Reading the interface between a 70-residue minibinder and an Imm33 domain protein

The target is an Imm33 (immunity protein 33) domain-containing protein from bacteria, and the binder is a minibinder, a small designed protein of 70 residues. The two chains are given here.

Target sequence: MAKKIFKLSADEIVSFVPGYGGCIASDRITVDGAPVGYMYRDAPFRPEDSGWCFLAGDEDEAYMADETKHEVYDVNTIANYDPDIVPFLDAEEGSHFARDEDGIFQPVEEDDEEEGDD

Starting binder: MPKRLSKRERLYLRIYFEAAVIVEEIAKELGLPPPSGYDGGYSEESRKYEDRYRELFKIIVELLKKEAEQ

In silico complex, binder last:
Amino acid sequence: MAKKIFKLSADEIVSFVPGYGGCIASDRITVDGAPVGYMYRDAPFRPEDSGWCFLAGDEDEAYMADETKHEVYDVNTIANYDPDIVPFLDAEEGSHFARDEDGIFQPVEEDDEEEGDD
Amino acid sequence: MPKRLSKRERLYLRIYFEAAVIVEEIAKELGLPPPSGYDGGYSEESRKYEDRYRELFKIIVELLKKEAEQ
Repeated sequence: MAKKIFKLSADEIVSFVPGYGGCIASDRITVDGAPVGYMYRDAPFRPEDSGWCFLAGDEDEAYMADETKHEVYDVNTIANYDPDIVPFLDAEEGSHFARDEDGIFQPVEEDDEEEGDD
Repeated sequence: MPKRLSKRERLYLRIYFEAAVIVEEIAKELGLPPPSGYDGGYSEESRKYEDRYRELFKIIVELLKKEAEQ
């Protein structure tokens, strides 16, 4: 039975950006230590949901379908793992960002969901 | 242009969030320590419930996936 070991302990999490609510993030960030490479804000379904999702951007289909590879966090927790997300946290619902070749988050305009017709 | 996520993959992430909320709500209603380890670690008390929370989470995800795929 594999046990997750997070890169940051509770002692290392500082309150930078409290109050945004919960988000989903992949283990690529919190367990493997990869930077956030793709992030987007969905419509919140409930008040405690920030709408944010954070990924490294290299997760394949099998990884994305594996519920054991994802957890809910406070947005503040993910900001501790990668502070580069912080300037984007007030983006409107429907916003998508990916890092460019220089590692800088850029809006991604089209998105997207052409998969799933098969 | 990076097409990183399919519609199905985004649905899975939504499902994972909703399942985790349901687990937390059940823990709160039962007076159990919440699955607070999502903030970088489990306290000793919440760790003893970790296997139960993960099992419940998986069951809820499977049910939600089935409903969404039907």

The binder is mostly two helices joined by a loop. In the starting model, helix 1 lies over the middle of the site, where L13 and F17 meet target strand residues such as I24, C53, L55 and V72. Y16 sits beside them, over the target's M64, A65, E67 and H70. The binder's first residues run along the target's Y38 and G57, the connecting loop approaches V72, and helix 2 borders E67 and E71. Much of the target's rim is acidic, with D42, D49, E67 and a tail rich in D and E, though K3, K4 and R46 add positive spots.

Every structure and every effect described here comes from computation, not from an experiment. Each round tries one or more substitutions on the working design, which is replaced only when a variant is predicted to be better.

The first round is R14->E/V21->A, both in helix 1. R14 forms a salt bridge with the target's D49, hydrogen-bonds to the backbone of A43 and touches F45, while V21 rests against R46. The R14->E/V21->A variant probably binds less strongly, by prediction, so the working design is unchanged. E14 now sits near the target's D42, and A21 still touches R46. The likely problem is a negative charge placed among acidic residues, though the pair doesn't separate the two effects.

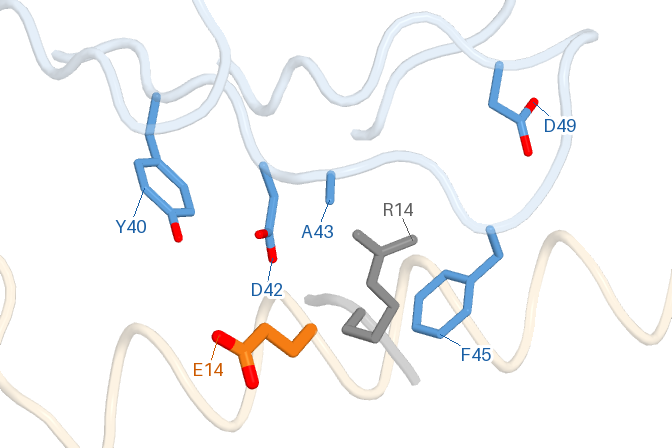
R14->E in close-up, with the old side chain in gray, the new one in orange and the target's Y40, D42, A43, F45 and D49 in blue. Dashes in these pictures mark polar contacts in a single prediction; the discussion ignores those that don't recur across predictions.

Next comes R47->D/V61->L in helix 2. R47 lies near the target's K3, a pairing of like charges, and V61 touches E67. R47->D/V61->L likely disfavors complex formation, and the predicted loss is large, so neither change is kept. The model gives no reliable placement for either new side chain, so the contacts can't explain the result.

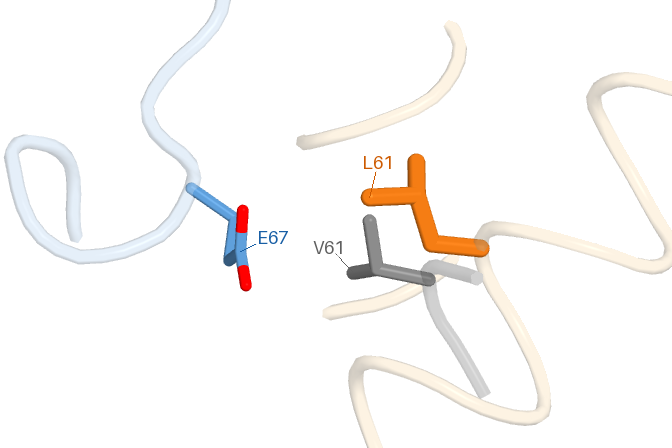
V61->L in close-up, with the target's E67.

The third round, D39->Y/G41->E, turns to the connecting loop. D39 makes only slight contact with the target's T77, and G41 only slight contact with F6. The D39->Y/G41->E variant looks like a better binder than the working design in the prediction, and both substitutions are carried forward. Y39 now lies against the target's A10 and I13, and E41 against F6 and S9. A plausible reason is that larger side chains let the loop cover surface it had left almost bare, but the two contributions can't be split.

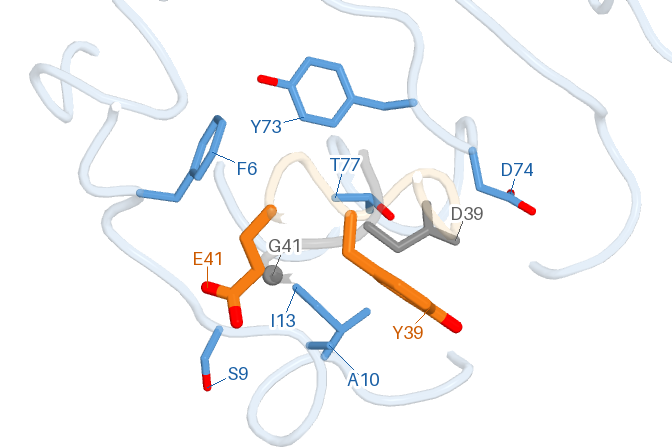
D39->Y and G41->E in close-up, with the target's F6, S9, A10, I13, Y73, D74 and T77.

R8->S/Y16->L returns to helix 1. R8 has no steady target contact. Y16 touches the target's E67 and H70, and its side chain hydrogen-bonds to the backbone of M64 and A65. Against the target, the R8->S/Y16->L form is predicted to perform worse than the working design, and it is dropped. L16 still reaches E67 and H70, but leucine has no polar group to replace the lost hydrogen bonds, which probably contributes to the decline. S8 remains without a steady contact.

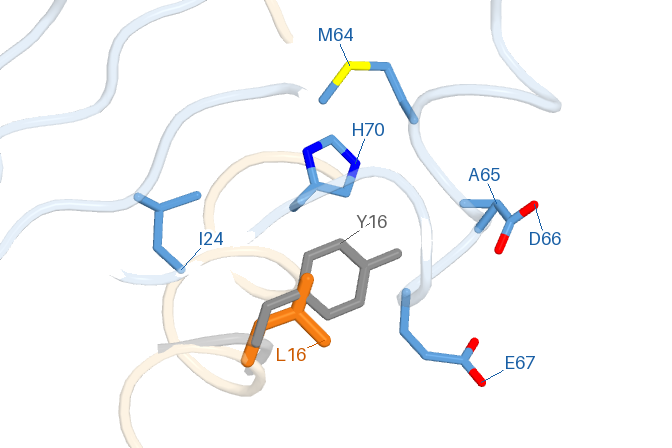
Y16->L in close-up, with the target's I24, M64, A65, D66, E67 and H70.

In R10->F/G40->W, one change is in helix 1 and the other in the loop. R10 touches the target's Y40 and forms a salt bridge with E110, while G40 only grazes F6 and Y73. The R10->F/G40->W variant probably binds less strongly, again as a prediction, and is set aside. F10 meets Y40 and H96, and W40 gains F6, Y73 and T77. The added aromatic contact apparently doesn't make up for what is lost, which includes the charge pairing with E110.

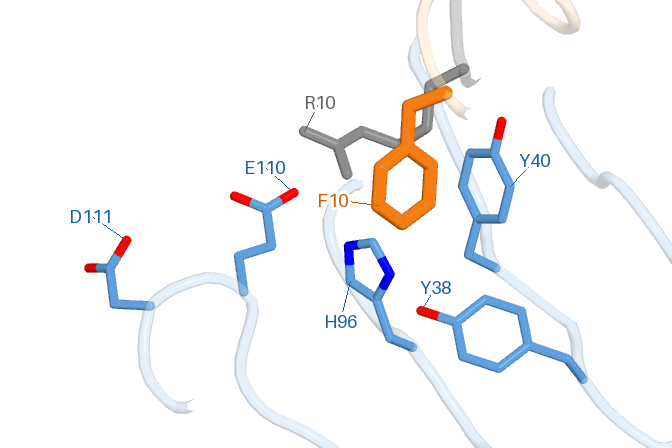
R10->F in close-up, with the target's Y38, Y40, H96, E110 and D111.

S36->Y is a single substitution in the loop, at a residue with no steady target contact. S36->Y likely disfavors complex formation, according to the model, and is not kept. Y36 does reach the target's V72, but the binder's Y38 loses its contact with Y73. The bulky newcomer may be disturbing its neighbor, though such a small change in contacts explains the result only in part.

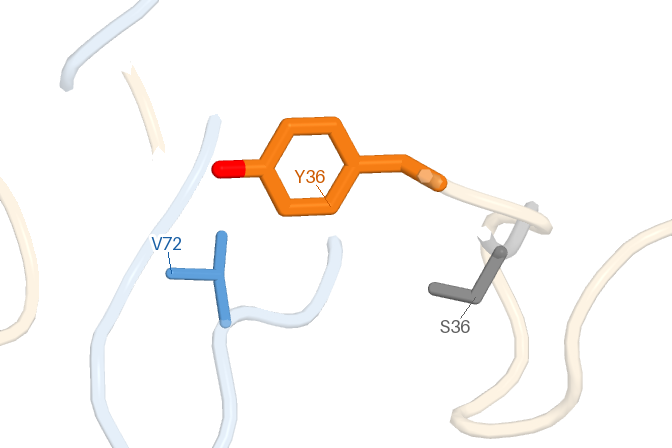
S36->Y in close-up, with the target's V72.

G40->Y/R54->M tests loop position 40 again, together with helix 2. G40 still only grazes F6 and Y73. R54 forms a salt bridge with the target's E71 and touches M1, with K4 nearby as a like charge. The G40->Y/R54->M variant looks like a worse binder than the working design in the prediction, so the earlier residues stay. Y40 finds no steady contact, and M54 meets T68 only lightly. Uncharged methionine can't replace the salt bridge, a likely part of the cost. The binder's Y38 and Y39 also lose contacts, so the loop may contribute too.

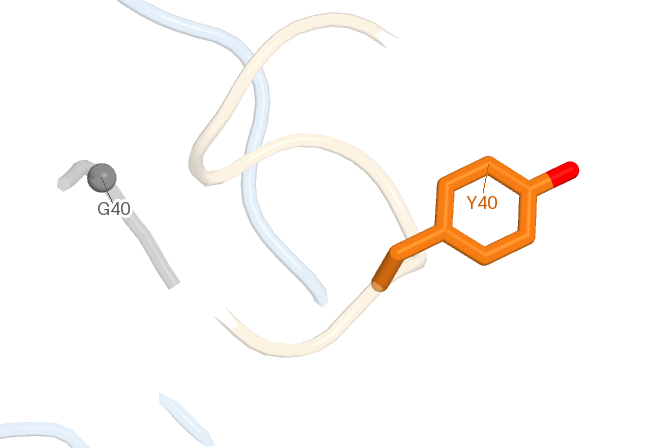
G40->Y in close-up, with the old binder laid onto the new pose and no target residue close enough to be drawn.

F17->R/V21->E changes two helix 1 residues. F17 covers the target's G22, C23, D49 and V72, and V21 touches R46. Against the target, the F17->R/V21->E form is predicted to perform worse than the working design, which therefore stands. R17 gains salt bridges with D42 and D49, while E21 touches R46 but also sits near the acidic E48 and D49. The new charge pairs seem not to repay the loss of phenylalanine's contacts with G22, C23 and V72, although E21 may share the blame.

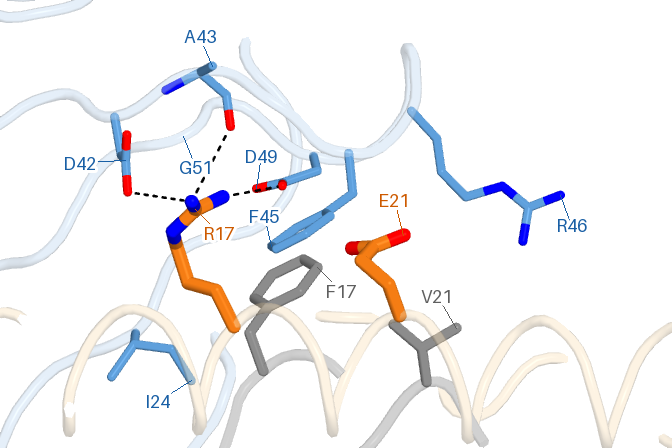
F17->R and V21->E in close-up, with the target's I24, D42, A43, F45, R46, D49 and G51.

Y16->L appears again in Y16->L/E41->F, this time with a loop change. Y16 has the hydrogen bonds to M64 and A65 described earlier, and E41 lies against the target's F6 and S9. The Y16->L/E41->F variant probably binds much less strongly, a large predicted drop, and is rejected. L16 again keeps E67 and H70 without the hydrogen bonds, and F41 has no steady contact at all. Losing anchors at both positions is a reasonable explanation, but their shares are unknown.

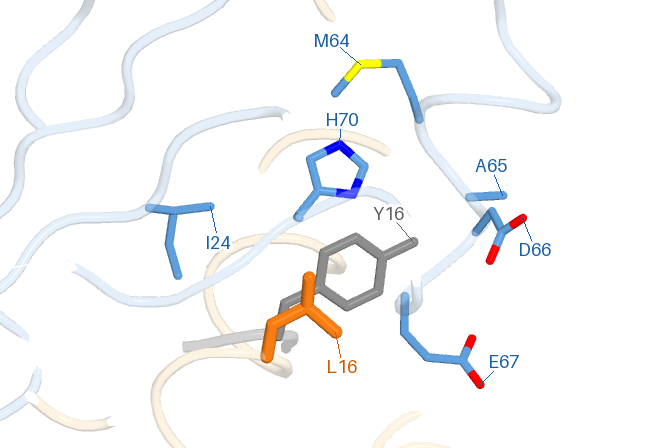
Y16->L in close-up, with the target's I24, M64, A65, D66, E67 and H70.

I22->N/Y38->F pairs a helix 1 residue that has no steady target contact with a loop tyrosine that has many. The binder's Y38 touches the target's V72, Y73 and D74, and its backbone hydrogen-bonds to D74 and T77. I22->N/Y38->F likely disfavors complex formation, by prediction, and the working design is retained. F38 keeps only V72, and the backbone hydrogen bonds are gone. Phenylalanine is still aromatic but lacks tyrosine's hydroxyl, so that polar group may matter here. An effect of N22 can't be excluded.

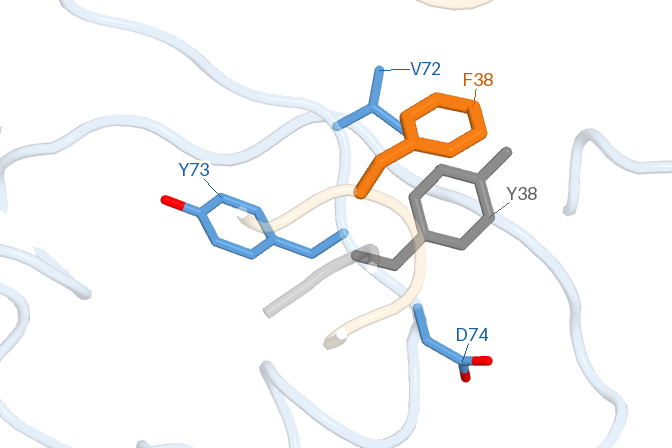
Y38->F in close-up, with the target's V72, Y73 and D74.

Y38->G tests the same loop position alone, starting from the same contacts with V72, Y73, D74 and T77. The Y38->G variant looks like a worse binder than the working design in the prediction, and Y38 stays. G38 only skims the target's F6, V72 and Y73. With no side chain, glycine can't supply the surface that tyrosine did, which is the likely reason. Since nothing else is changed, this result belongs to position 38.

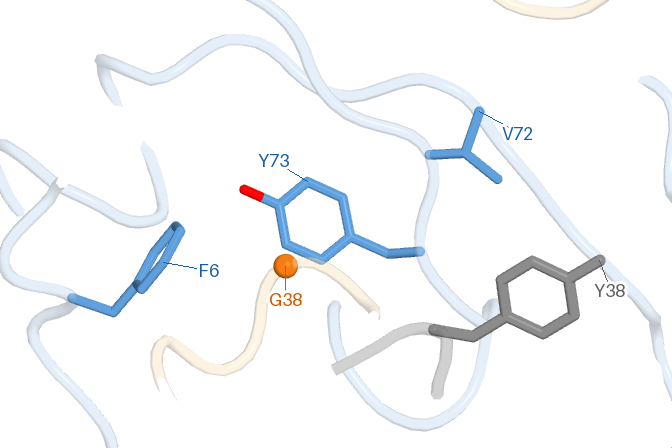
Y38->G in close-up, with the old binder laid onto the new pose and the target's F6, V72 and Y73.

Y12->E/Y39->L changes a helix 1 tyrosine that touches the target's A65 and the loop tyrosine that lies against A10 and I13. Against the target, the Y12->E/Y39->L form is predicted to perform worse than the working design, so both tyrosines are kept. E12 still touches A65, but L39 makes only light contact with A10 and T77. Leucine is smaller than tyrosine and may cover too little of this surface. The pair leaves the role of E12 open.

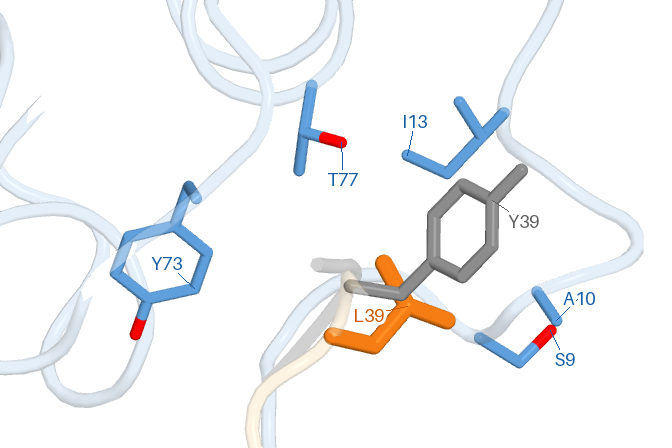
Y39->L in close-up, with the target's S9, A10, I13, Y73 and T77.

K3->R is a single substitution near the start of the binder. K3 touches the target's G57, and its side chain hydrogen-bonds to the backbone of E59. The K3->R variant probably binds more strongly, in the model's estimate, and R3 joins the working design. R3 keeps the hydrogen bond to E59 and now lies against D60, while the neighboring P2 gains contact with the target's Y38. Arginine's larger charged group probably suits this acidic edge.

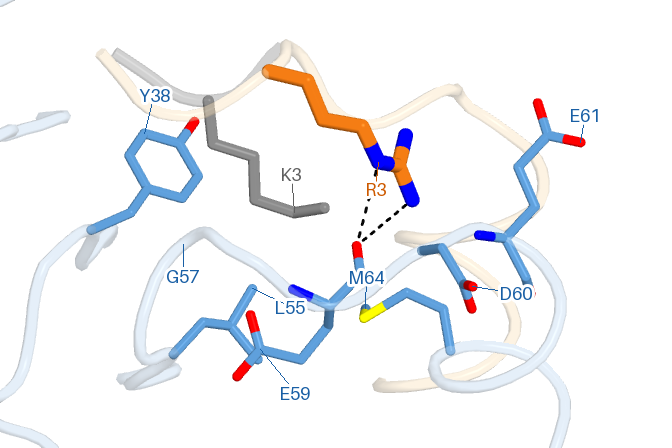
K3->R in close-up, with the target's Y38, L55, G57, E59, D60, E61 and M64.

R3->N/K7->L alters that residue again, along with K7 in helix 1, which touches the target's D112. R3->N/K7->L likely disfavors complex formation, with a large predicted loss, and is discarded. N3 makes only faint contact with the target's Y38, A98 and V108, and L7 with D112 and E114. Two positive charges have been taken from an acidic neighborhood, a likely cause, though the pair doesn't show which matters more.

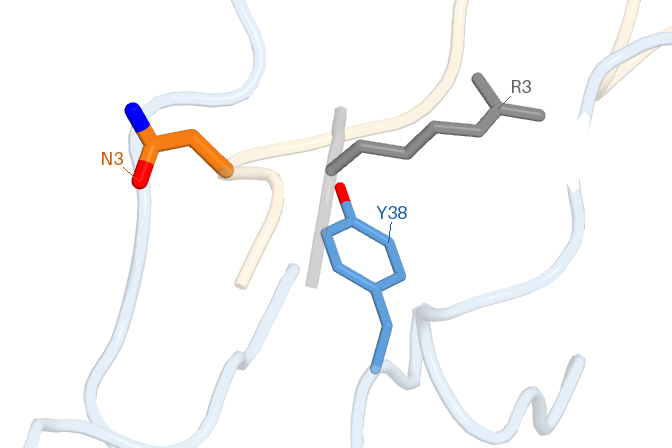
R3->N in close-up, with the old binder laid onto the new pose and the target's Y38.

Y38->D/V61->R combines the loop tyrosine with helix 2. Y38 has the contacts already described, and V61 touches the target's E67. The Y38->D/V61->R variant looks like a worse binder than the working design in the prediction, and neither change is adopted. D38 hydrogen-bonds to T77 and to the backbone of D74, and R61 forms a salt bridge with E67. Even with these polar gains, the loss of tyrosine's aromatic surface over V72 and Y73 probably costs more.

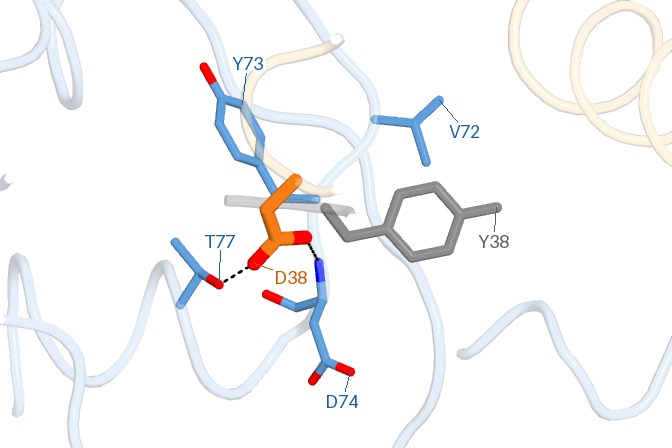
Y38->D in close-up, with the target's V72, Y73, D74 and T77.

R3->K/E41->G puts the starting residues back at two positions. R3 hydrogen-bonds to the backbone of E59 and lies against D60. E41 touches F6 and S9, and its side chain hydrogen-bonds to the backbone of A10. Against the target, the R3->K/E41->G form is predicted to perform worse than the working design, so R3 and E41 remain. K3 has no steady contact in this model, and G41 only brushes F6. Losing side-chain contacts at both places fits the decline, with the shares unresolved.

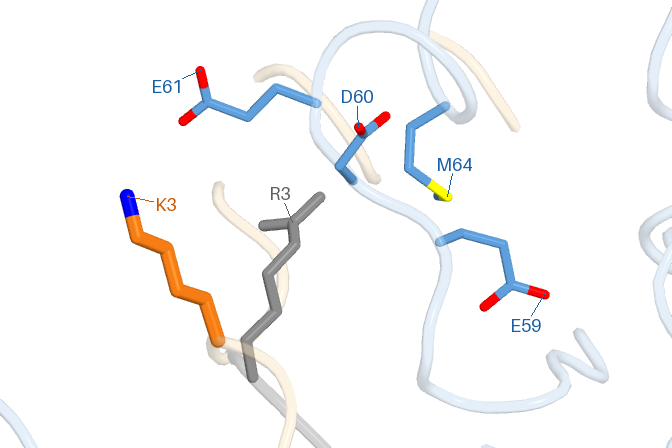
R3->K in close-up, with the target's E59, D60, E61 and M64.

L11->E/F57->H pairs a helix 1 residue that has no steady target contact with a helix 2 residue that touches the target's E67. The L11->E/F57->H variant probably binds more strongly, as predicted, and both substitutions enter the working design. E11 still has no steady contact, and H57 still touches E67. Histidine is more polar than phenylalanine and may suit an acidic neighbor better. P2 also shifts to G37 and R99, and the contacts don't reveal what E11 contributes.

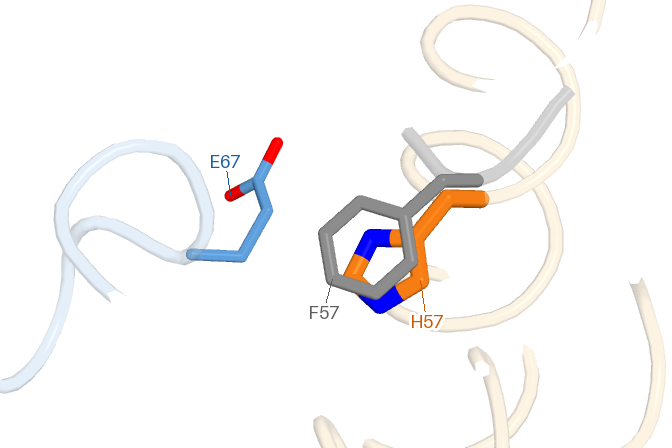
F57->H in close-up, with the target's E67.

This last variant is the overall best. It carries K3->R, L11->E, D39->Y, G41->E and F57->H, and it is predicted to be far better than the starting design.

Final binder: MPRRLSKREREYLRIYFEAAVIVEEIAKELGLPPPSGYYGEYSEESRKYEDRYRELHKIIVELLKKEAEQ

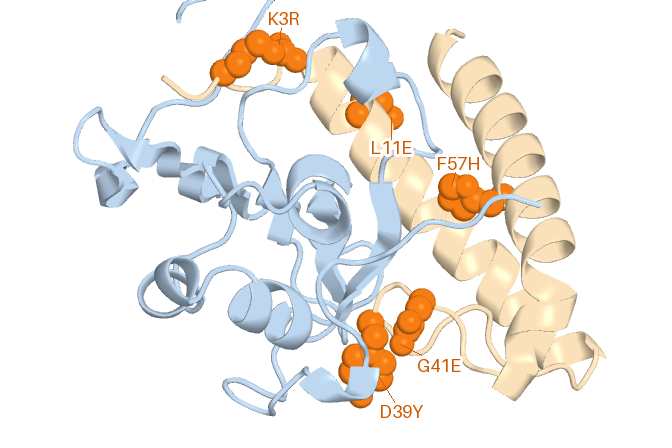
The whole final complex, with the target in pale blue, the binder in pale orange and the side chains that differ from the start shown as orange spheres.

Taken together, the predictions favor a binder that covers the target's central strands with nonpolar and aromatic side chains and meets its acidic rim with positive ones. In helix 1, L13 and F17 fill the center, and Y16 adds hydrogen bonds to M64 and A65 that leucine can't make. In the loop, position 38 favors tyrosine: glycine alone is predicted to be worse, and phenylalanine and aspartate fall short in pairs. Tyrosine at 39 and glutamate at 41 extend the loop's contact toward F6, A10 and I13.

Near the acidic rim, position 3 favors arginine over lysine, and R10, R14 and R54 are best left positive, though each was tested only within a pair. Histidine at 57 is promising beside E67, with the same caution. The predictions advise against placing acidic side chains near D42 and D49, or trading F17 for charge. They also give no support for bulky aromatics at 36 or 40, although position 40 was never tested alone. More contact isn't enough by itself: several variants gained contacts and were still predicted to bind less well.